Biochemist: The target is an acyltransferase, and the sequence here may be only one domain of it. The binder is a 75-residue minibinder.
Target sequence: MITIGKNFYLNAHCHLLGEITIGNDVLVGPKTIIWGRDHGISKDQLIREQNHIKDPIIIGNDVWIGANVTILKGVKIEDGAVIGAGSVVTKNVPENSICVGNPAKVVKYRS
Starting binder sequence: SSHNVLLVEISKDFSISEAVRAIAKVLSELGVDVLISVGEGSLLVSFGDPDVNLDLIEKRFKKALGKDVKIRRLQ

Folding the sequences together gives this model.
Amino acid sequence: MITIGKNFYLNAHCHLLGEITIGNDVLVGPKTIIWGRDHGISKDQLIREQNHIKDPIIIGNDVWIGANVTILKGVKIEDGAVIGAGSVVTKNVPENSICVGNPAKVVKYRS
Amino acid sequence: SSHNVLLVEISKDFSISEAVRAIAKVLSELGVDVLISVGEGSLLVSFGDPDVNLDLIEKRFKKALGKDVKIRRLQ
Repeated sequence: MITIGKNFYLNAHCHLLGEITIGNDVLVGPKTIIWGRDHGISKDQLIREQNHIKDPIIIGNDVWIGANVTILKGVKIEDGAVIGAGSVVTKNVPENSICVGNPAKVVKYRS
Repeated sequence: SSHNVLLVEISKDFSISEAVRAIAKVLSELGVDVLISVGEGSLLVSFGDPDVNLDLIEKRFKKALGKDVKIRRLQ
């Protein structure tokens, strides 16, 4: 299930998978992957035999996601966040923060 | 045979962003899980469930995007 708000701009070569909610006024740079599920990795079973773990990605309003970003399952990106190009987002991103890197870390806040 | 993929060629009447938003709404209403891969002027929609009703999905996509949209099944 993918739901997308108003004033959405998505560049080419993006991939959207899984359960994703996107708010209003969101910009997504090219080559960005929004990946809302993974395999289970319990050591009791072969990975290929494990059910997918679905954990929603929630993207708020007024968010700018740069080029070549990877967003993993279960991540909440709060309103006003900026994700720098080339980042791998594995944890929630606070409101109005600017995150970069692999794994992405808050480097400052919008002012 | 084991993968269901639709190629959706976006008409001049839609931006790619609005087309993604529109088909996402259809797929959510139908409860269908997908991978959406965004091209330049086209979308690939890949279905993990082999039992998905592609006829219904294509009909709904044409309703949402206009009857002139071209949709093809890929192998």
Which part of the target does the binder sit on, and how far can we trust what we say about it?

Structural biologist: It sits on strands and loops near the target's N-terminus, from Met1 to Gly18, with Trp35, Arg37 and Lys54 alongside. That surface is mostly apolar, with exposed backbone and a positive patch at Arg37 and Lys54. Nobody has made or tested any of these binders: the structures and the binding effects are all computed.

In the starting model, binder helix 1 lies along one side. Its Ser17 meets the target's Phe8 and Tyr9, Val20 meets Leu10, and Ala24 meets Ile2. The side chains of Ser17, Arg21 and Ser28 also hydrogen-bond to target backbone. Binder strand 2 covers the other side: Leu35 rests on the target's Leu17 and Trp35, and the backbones of Ile36 and Val38 pair with target strands. Just before that strand, binder Asp33 forms salt bridges with the target's Arg37 and Lys54. This starting binder is our first reference.

Biochemist: Begin with G48F, in a binder loop. Summarise the binding consequence of this mutant for the target.

Structural biologist: Enhanced binding, by a plain margin in the predictions. Gly48 has no steady contact with the target, whereas Phe48 lies against the target's Leu17 and Arg37. The likely reason is that a large aromatic ring covers apolar surface that glycine leaves bare, and it can also sit favorably beside a positive charge. G48F becomes the reference.

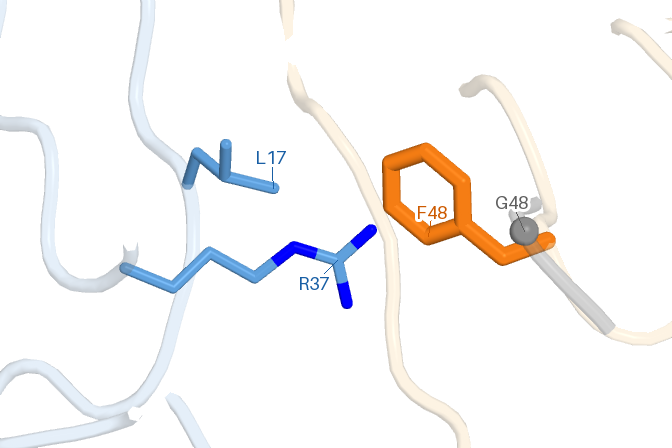
Close-up of G48F, with the old side chain gray, the new one orange, and the target's Leu17 and Arg37 blue. Each close-up shows one of several predicted models, with close polar atoms joined by dashes; a bond that most other predictions lack is treated as absent in the text.

Biochemist: Next is V20P/E40D/F48Y, which touches helix 1 and two loops. Is it deleterious to binding of the target?

Structural biologist: Yes, strongly deleterious by prediction. Val20 leaves the target's Leu10, and Pro20 meets Phe8 instead. Asp40 loses the contact and hydrogen bond that Glu40 has with His13, and Tyr48 keeps Leu17 but not Arg37. Hydrogen bonds from Ser17 and Ser28 to target backbone also disappear. Proline tends to disrupt helices, which may contribute, but the three replacements can't be separated. The reference stays G48F.

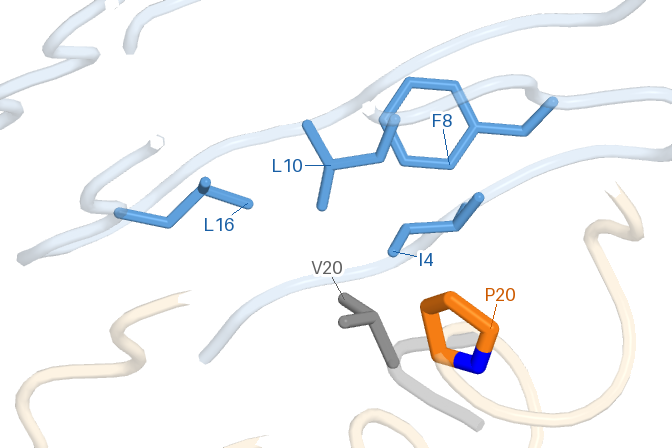
Close-up of V20P, with the target's Ile4, Phe8, Leu10 and Leu16.

Biochemist: Could you give me your best estimate of whether V34D/I36L/F48A strengthens, weakens or preserves binding? The first two are on strand 2.

Structural biologist: Weakens, and by a lot, in this estimate. The mutant has no reliable predicted placement on the target, so there are no new contacts to interpret. In the reference, Val34 only grazes Leu16, Leu17 and Gly18, Ile36 covers Ile2 and pairs with Leu16 through its backbone, and Phe48 covers Leu17 and Arg37. A charge at 34 beside apolar residues and a much smaller side chain at 48 are both plausible causes, though neither is tested alone. The reference is unchanged.

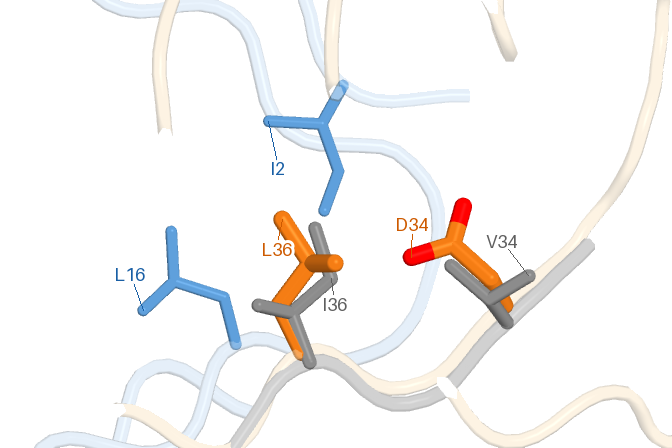
Close-up of I36L and V34D, with the target's Ile2 and Leu16.

Biochemist: Is D13S, in a loop ahead of helix 1, worth synthesizing if my goal is tighter binding?

Structural biologist: Probably not; predicted binding looks unchanged. Neither Asp13 nor Ser13 has a steady contact with the target, so losing the negative charge there probably matters little. The reference carries on with Asp13.

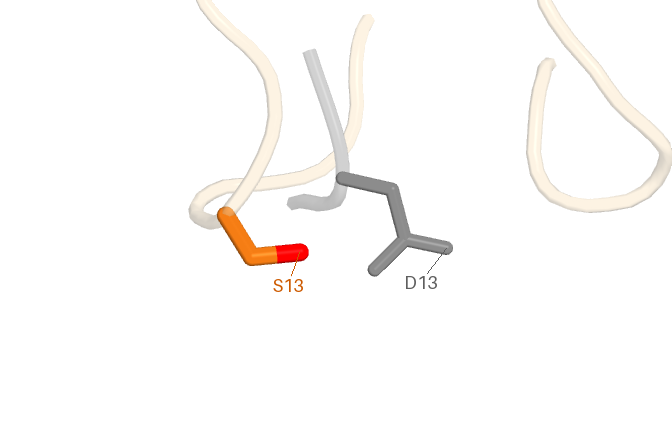
Close-up of D13S, where no target residue is close enough to be drawn.

Biochemist: Now three helix 1 replacements together, E18T/K25S/S28L. Tell me plainly whether they help or harm binding.

Structural biologist: They harm it, according to the predictions. Glu18 and Lys25 have only slight contact with the target's Phe8 and Ile2, and their replacements have none that lasts. Ser28 hydrogen-bonds to the backbone of Ile2, while Leu28 rests on Met1 instead. Leucine has no polar group to replace that bond, which may be part of the cost, but the set doesn't isolate it. The mutant isn't carried forward.

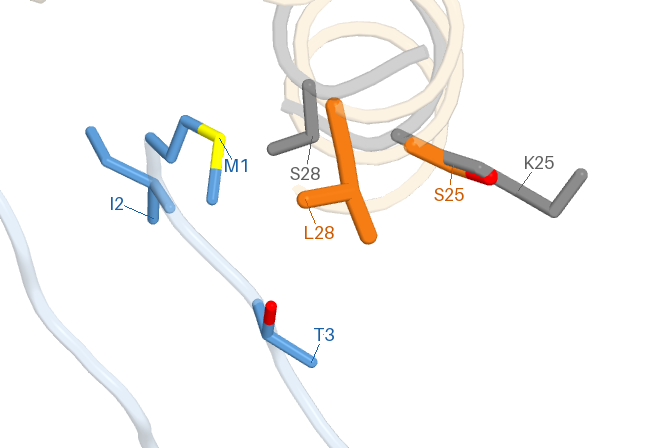
Close-up of S28L and K25S, with the target's Met1, Ile2 and Thr3.

Biochemist: A24N is a single replacement on the same helix. Summarise its binding consequence.

Structural biologist: Greatly reduced binding, by prediction. Ala24 sits against the target's Ile2 in the reference, but with Asn24 the model finds no dependable way to dock the binder. Asparagine is larger and polar, so it probably suits this tight apolar contact poorly. As nothing else changes, the predicted loss belongs to this replacement. Ala24 stays in the reference.

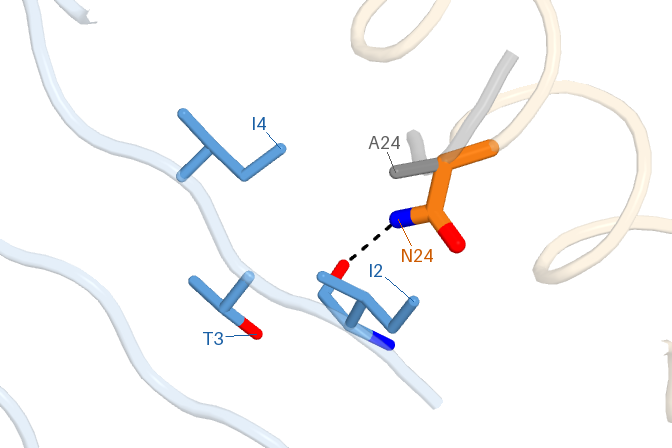
Close-up of A24N, with the target's Ile2, Thr3 and Ile4.

Biochemist: Back to position 28, alone this time. Is S28T deleterious?

Structural biologist: No, it is predicted to be neutral. Thr28 keeps serine's hydrogen bond to the backbone of the target's Ile2 and also touches Met1. Both side chains carry a hydroxyl, which probably explains why so little changes. The extra contact brings no predicted gain, and the reference keeps Ser28.

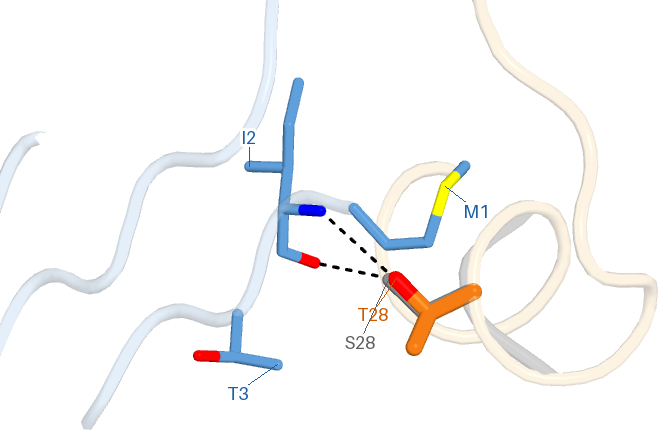
Close-up of S28T, with the target's Met1, Ile2 and Thr3.

Biochemist: What is your best estimate for D33Q/V34T/L35M, at the start of strand 2: stronger, weaker or preserved binding?

Structural biologist: Much weaker, by this estimate. Met35 still covers the target's Leu17 and Trp35, and Thr34 makes the same slight contacts as Val34. The clearest change is at 33, where Asp33's salt bridges with Arg37 and Lys54 give way to one hydrogen bond from Gln33 to Arg37. Losing a negative charge beside two positive residues is a likely contributor. Contacts from Ser28 and Glu40 are lost too, so the blame can't be pinned on one replacement. The reference holds.

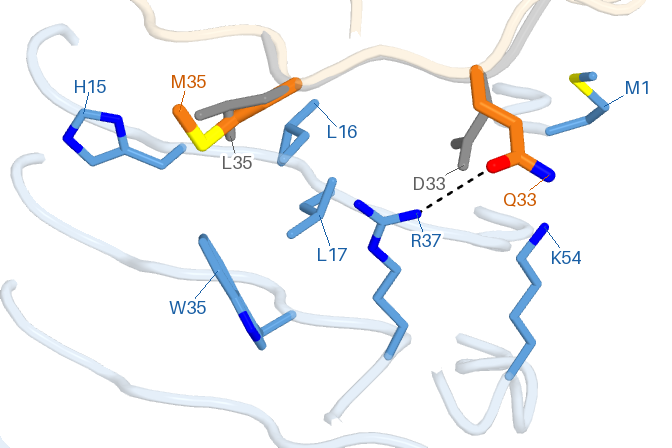
Close-up of L35M and D33Q, with target residues including Leu17, Trp35, Arg37 and Lys54.

Biochemist: Is E40V, in the loop after strand 2, worth synthesizing for tighter binding?

Structural biologist: Probably not; the predictions show no real change. Glu40 touches the target's His13 and hydrogen-bonds to it, while Val40 only brushes Ala12 and His13. Since that bond can go at no predicted cost, it probably adds little by itself. The reference keeps Glu40.

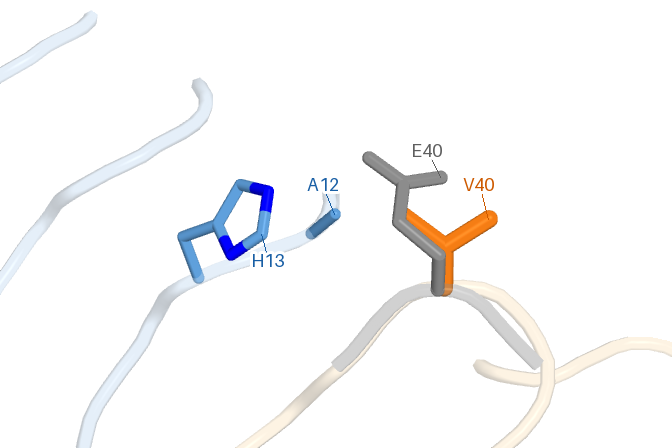
Close-up of E40V, with the target's Ala12 and His13.

Biochemist: I16V/V20I/S37G combines two helix 1 positions with one on strand 2. Does it help or harm?

Structural biologist: It harms predicted binding badly. In the reference, Ile16 lightly touches the target's Leu10, Val20 sits firmly on that same residue, and Ser37 hydrogen-bonds to His15. The mutant's modelled placement is too uncertain to show what replaces them. Glycine has no side chain to make the His15 bond, which may matter, but the two helix replacements could be responsible as well. This one is dropped.

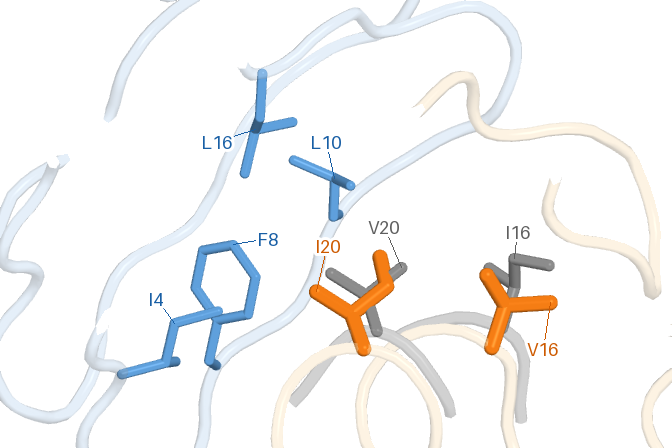
Close-up of V20I and I16V, with the target's Ile4, Phe8, Leu10 and Leu16.

Biochemist: Summarise the binding consequence of I16A/I36M/F48H.

Structural biologist: Sharply reduced binding, as predicted. Ala16 loses the light touch on the target's Leu10. Met36 keeps its backbone pairing with Leu16 but no longer covers Ile2, and His48 keeps Leu17 but loses Arg37. Contacts from Arg21, Ser28 and Glu40 thin out as well. Reduced apolar cover is a reasonable suspicion, with no way to say which replacement costs most. The reference still stands.

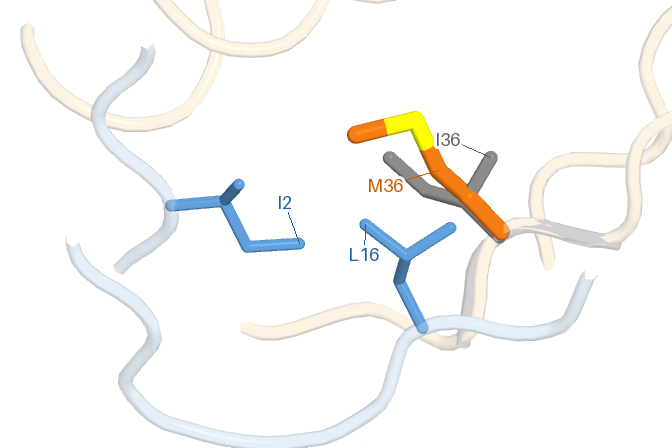
Close-up of I36M, with the target's Ile2 and Leu16.

Biochemist: Position 28 again, now with a charge: is S28K deleterious?

Structural biologist: No, predicted binding is about the same. Lys28 gives up serine's hydrogen bond to the backbone of the target's Ile2, but it hydrogen-bonds to Thr3 and rests on Met1. One polar contact probably makes up for the other. With no predicted advantage, the mutant isn't adopted.

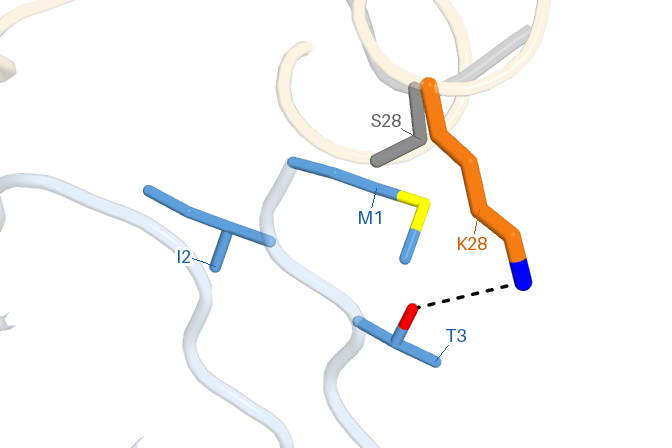
Close-up of S28K, with the target's Met1, Ile2 and Thr3.

Biochemist: What about G39L, in the loop after strand 2? Does it strengthen, weaken or preserve binding, in your best estimate?

Structural biologist: Weakens, by this estimate. Both Gly39 and Leu39 only skim the target's Ala12. Nearby, Val38 gains contact with Leu10 while Glu40 loses contact with His13. These contacts don't explain the predicted drop. The reference keeps Gly39.

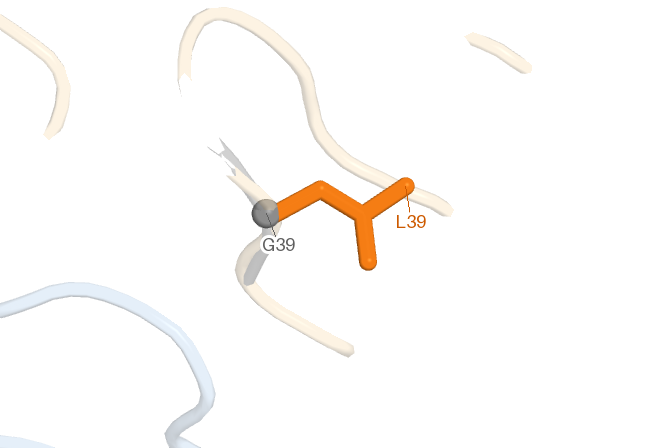
Close-up of G39L, where no target residue is close enough to be drawn.

Biochemist: Is D33K/L35Q/S37Q worth synthesizing for tighter binding?

Structural biologist: No, it probably binds far worse. The reference has Asp33 in salt bridges with the target's Arg37 and Lys54, Leu35 over Leu17 and Trp35, and Ser37 hydrogen-bonded to His15. The mutant gives no trustworthy docked model. Lys33 would bring a positive charge towards two others, and Gln35 puts a polar group where the target is apolar; either could hurt, and the set doesn't separate them. The reference is unchanged.

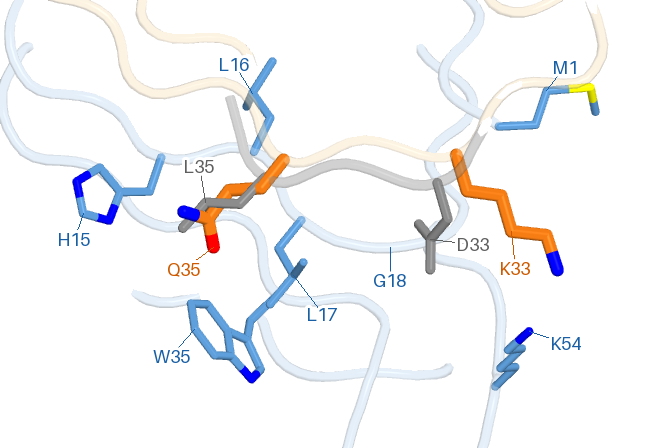
Close-up of L35Q and D33K, with target residues including Leu17, Trp35 and Lys54.

Biochemist: And L35E/I36Q/G39L? Tell me plainly, help or harm.

Structural biologist: Harm, and a large one, by prediction. Leu35 and Ile36 supply apolar cover over the target's Leu17, Trp35 and Ile2, and once they are replaced the predicted docking is no longer dependable. A charged and a polar side chain probably suit those neighbors poorly. G39L is already predicted to weaken binding alone, so it may add to the loss. The mutant is set aside.

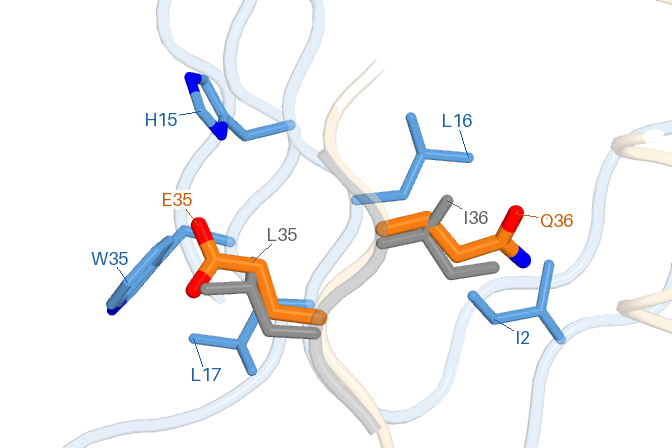
Close-up of L35E and I36Q, with target residues including Ile2, Leu17 and Trp35.

Biochemist: Summarise the binding consequence of R21I/S28V/V32W.

Structural biologist: Severely reduced binding, in the predictions. Arg21's side chain hydrogen-bonds to the backbone of the target's Ile4 and Gly5 and also touches Lys6; Ile21 keeps only apolar contact, with Ile4 and Phe8. Val28 loses serine's bond to Ile2 and rests on Met1, and Trp32 adds just a slight touch on Met1. Losing hydrogen bonds at two positions is the likeliest reason, though their shares are unknown. Arg21 and the rest of the reference remain.

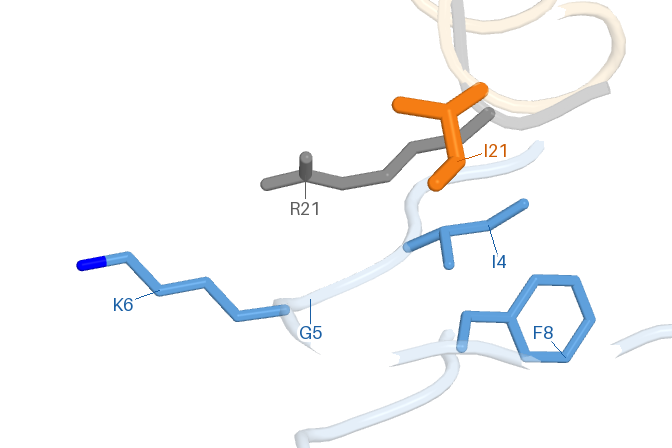
Close-up of R21I, with the target's Ile4, Gly5, Lys6 and Phe8.

Biochemist: H3N/V20L/S46E changes a loop, helix 1 and strand 3. Is it deleterious?

Structural biologist: No; it is predicted to be advantageous, by a plain margin. Val20 touches only the target's Leu10, whereas Leu20 reaches Ile4, Phe8 and Leu10. Leucine is the larger apolar side chain, so wider cover probably helps. Positions 3 and 46 have no steady contact with the target before or after, but their influence can't be ruled out. All three replacements join G48F in the reference.

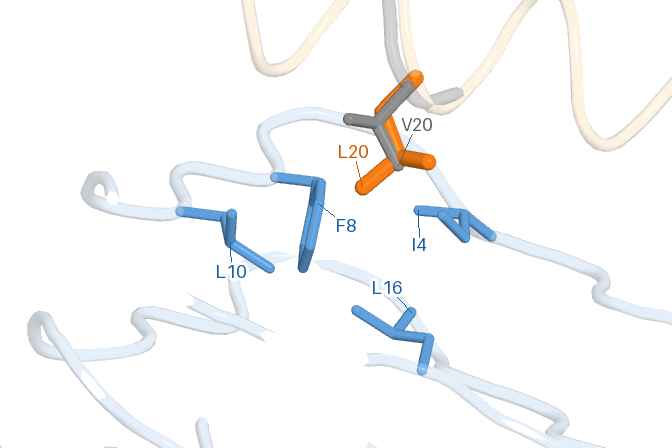
Close-up of V20L, with the target's Ile4, Phe8, Leu10 and Leu16.

Biochemist: From that reference, take V32A/G41R/L44D, two loop positions and one on strand 3. What is your best estimate: stronger, weaker or preserved?

Structural biologist: Stronger, by this estimate, and again plainly so. The contacts explain little of it. Ala32 brushes the target's Met1, Arg41 and Asp44 have no steady contact, and the unchanged Glu40 now also touches Ala12. The cause stays open, and no single replacement can take the credit. All three are carried forward.

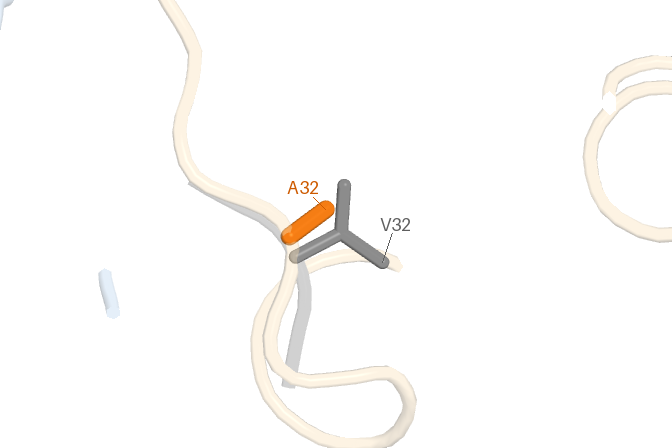
Close-up of V32A, where no target residue is close enough to be drawn.

Biochemist: So which design comes out best overall?

Structural biologist: This last reference, which carries H3N/V20L/V32A/G41R/L44D/S46E/G48F. It is predicted to bind far better than the starting binder, and its modelled interface is a confident one.
Final binder sequence: SSNNVLLVEISKDFSISEALRAIAKVLSELGADVLISVGERSLDVEFFDPDVNLDLIEKRFKKALGKDVKIRRLQ

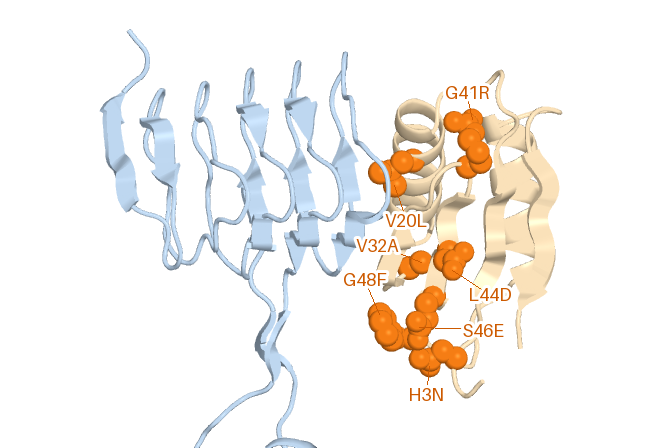
The whole final complex, with the target pale blue, the binder pale orange, and the side chains that differ from the start as orange spheres.

Biochemist: What, then, does this target want from a binder?

Structural biologist: The predictions favor apolar cover on both sides of the site. On helix 1, that means a small apolar residue at 24 against the target's Ile2, where asparagine alone is very costly, and probably leucine at 20 over Ile4, Phe8 and Leu10. On strand 2, leucine at 35 and isoleucine at 36 look worth keeping, since every set that changes them does much worse, though other replacements are always present. Phenylalanine at 48 is a clear predicted gain over glycine; alanine, tyrosine and histidine there appear only in sets that fail.

Polar groups matter where they meet target backbone or charge. Arginine at 21 and aspartate at 33 are best kept, again with some doubt because neither is tested alone. Serine at 37 deserves the same caution. Position 28 accepts serine, threonine or lysine, each of which finds a hydrogen bond, while leucine and valine occur only in weaker sets. Glutamate at 40 can become valine at no predicted cost, and position 13 tolerates serine.

What to avoid is a bulky polar residue at 24, leucine at 39 and, more tentatively, polar or charged side chains at 35 and 36 or a positive charge at 33. The gain that came with the changes at 32, 41 and 44 is worth keeping as a set, since the contacts don't show which of them matters.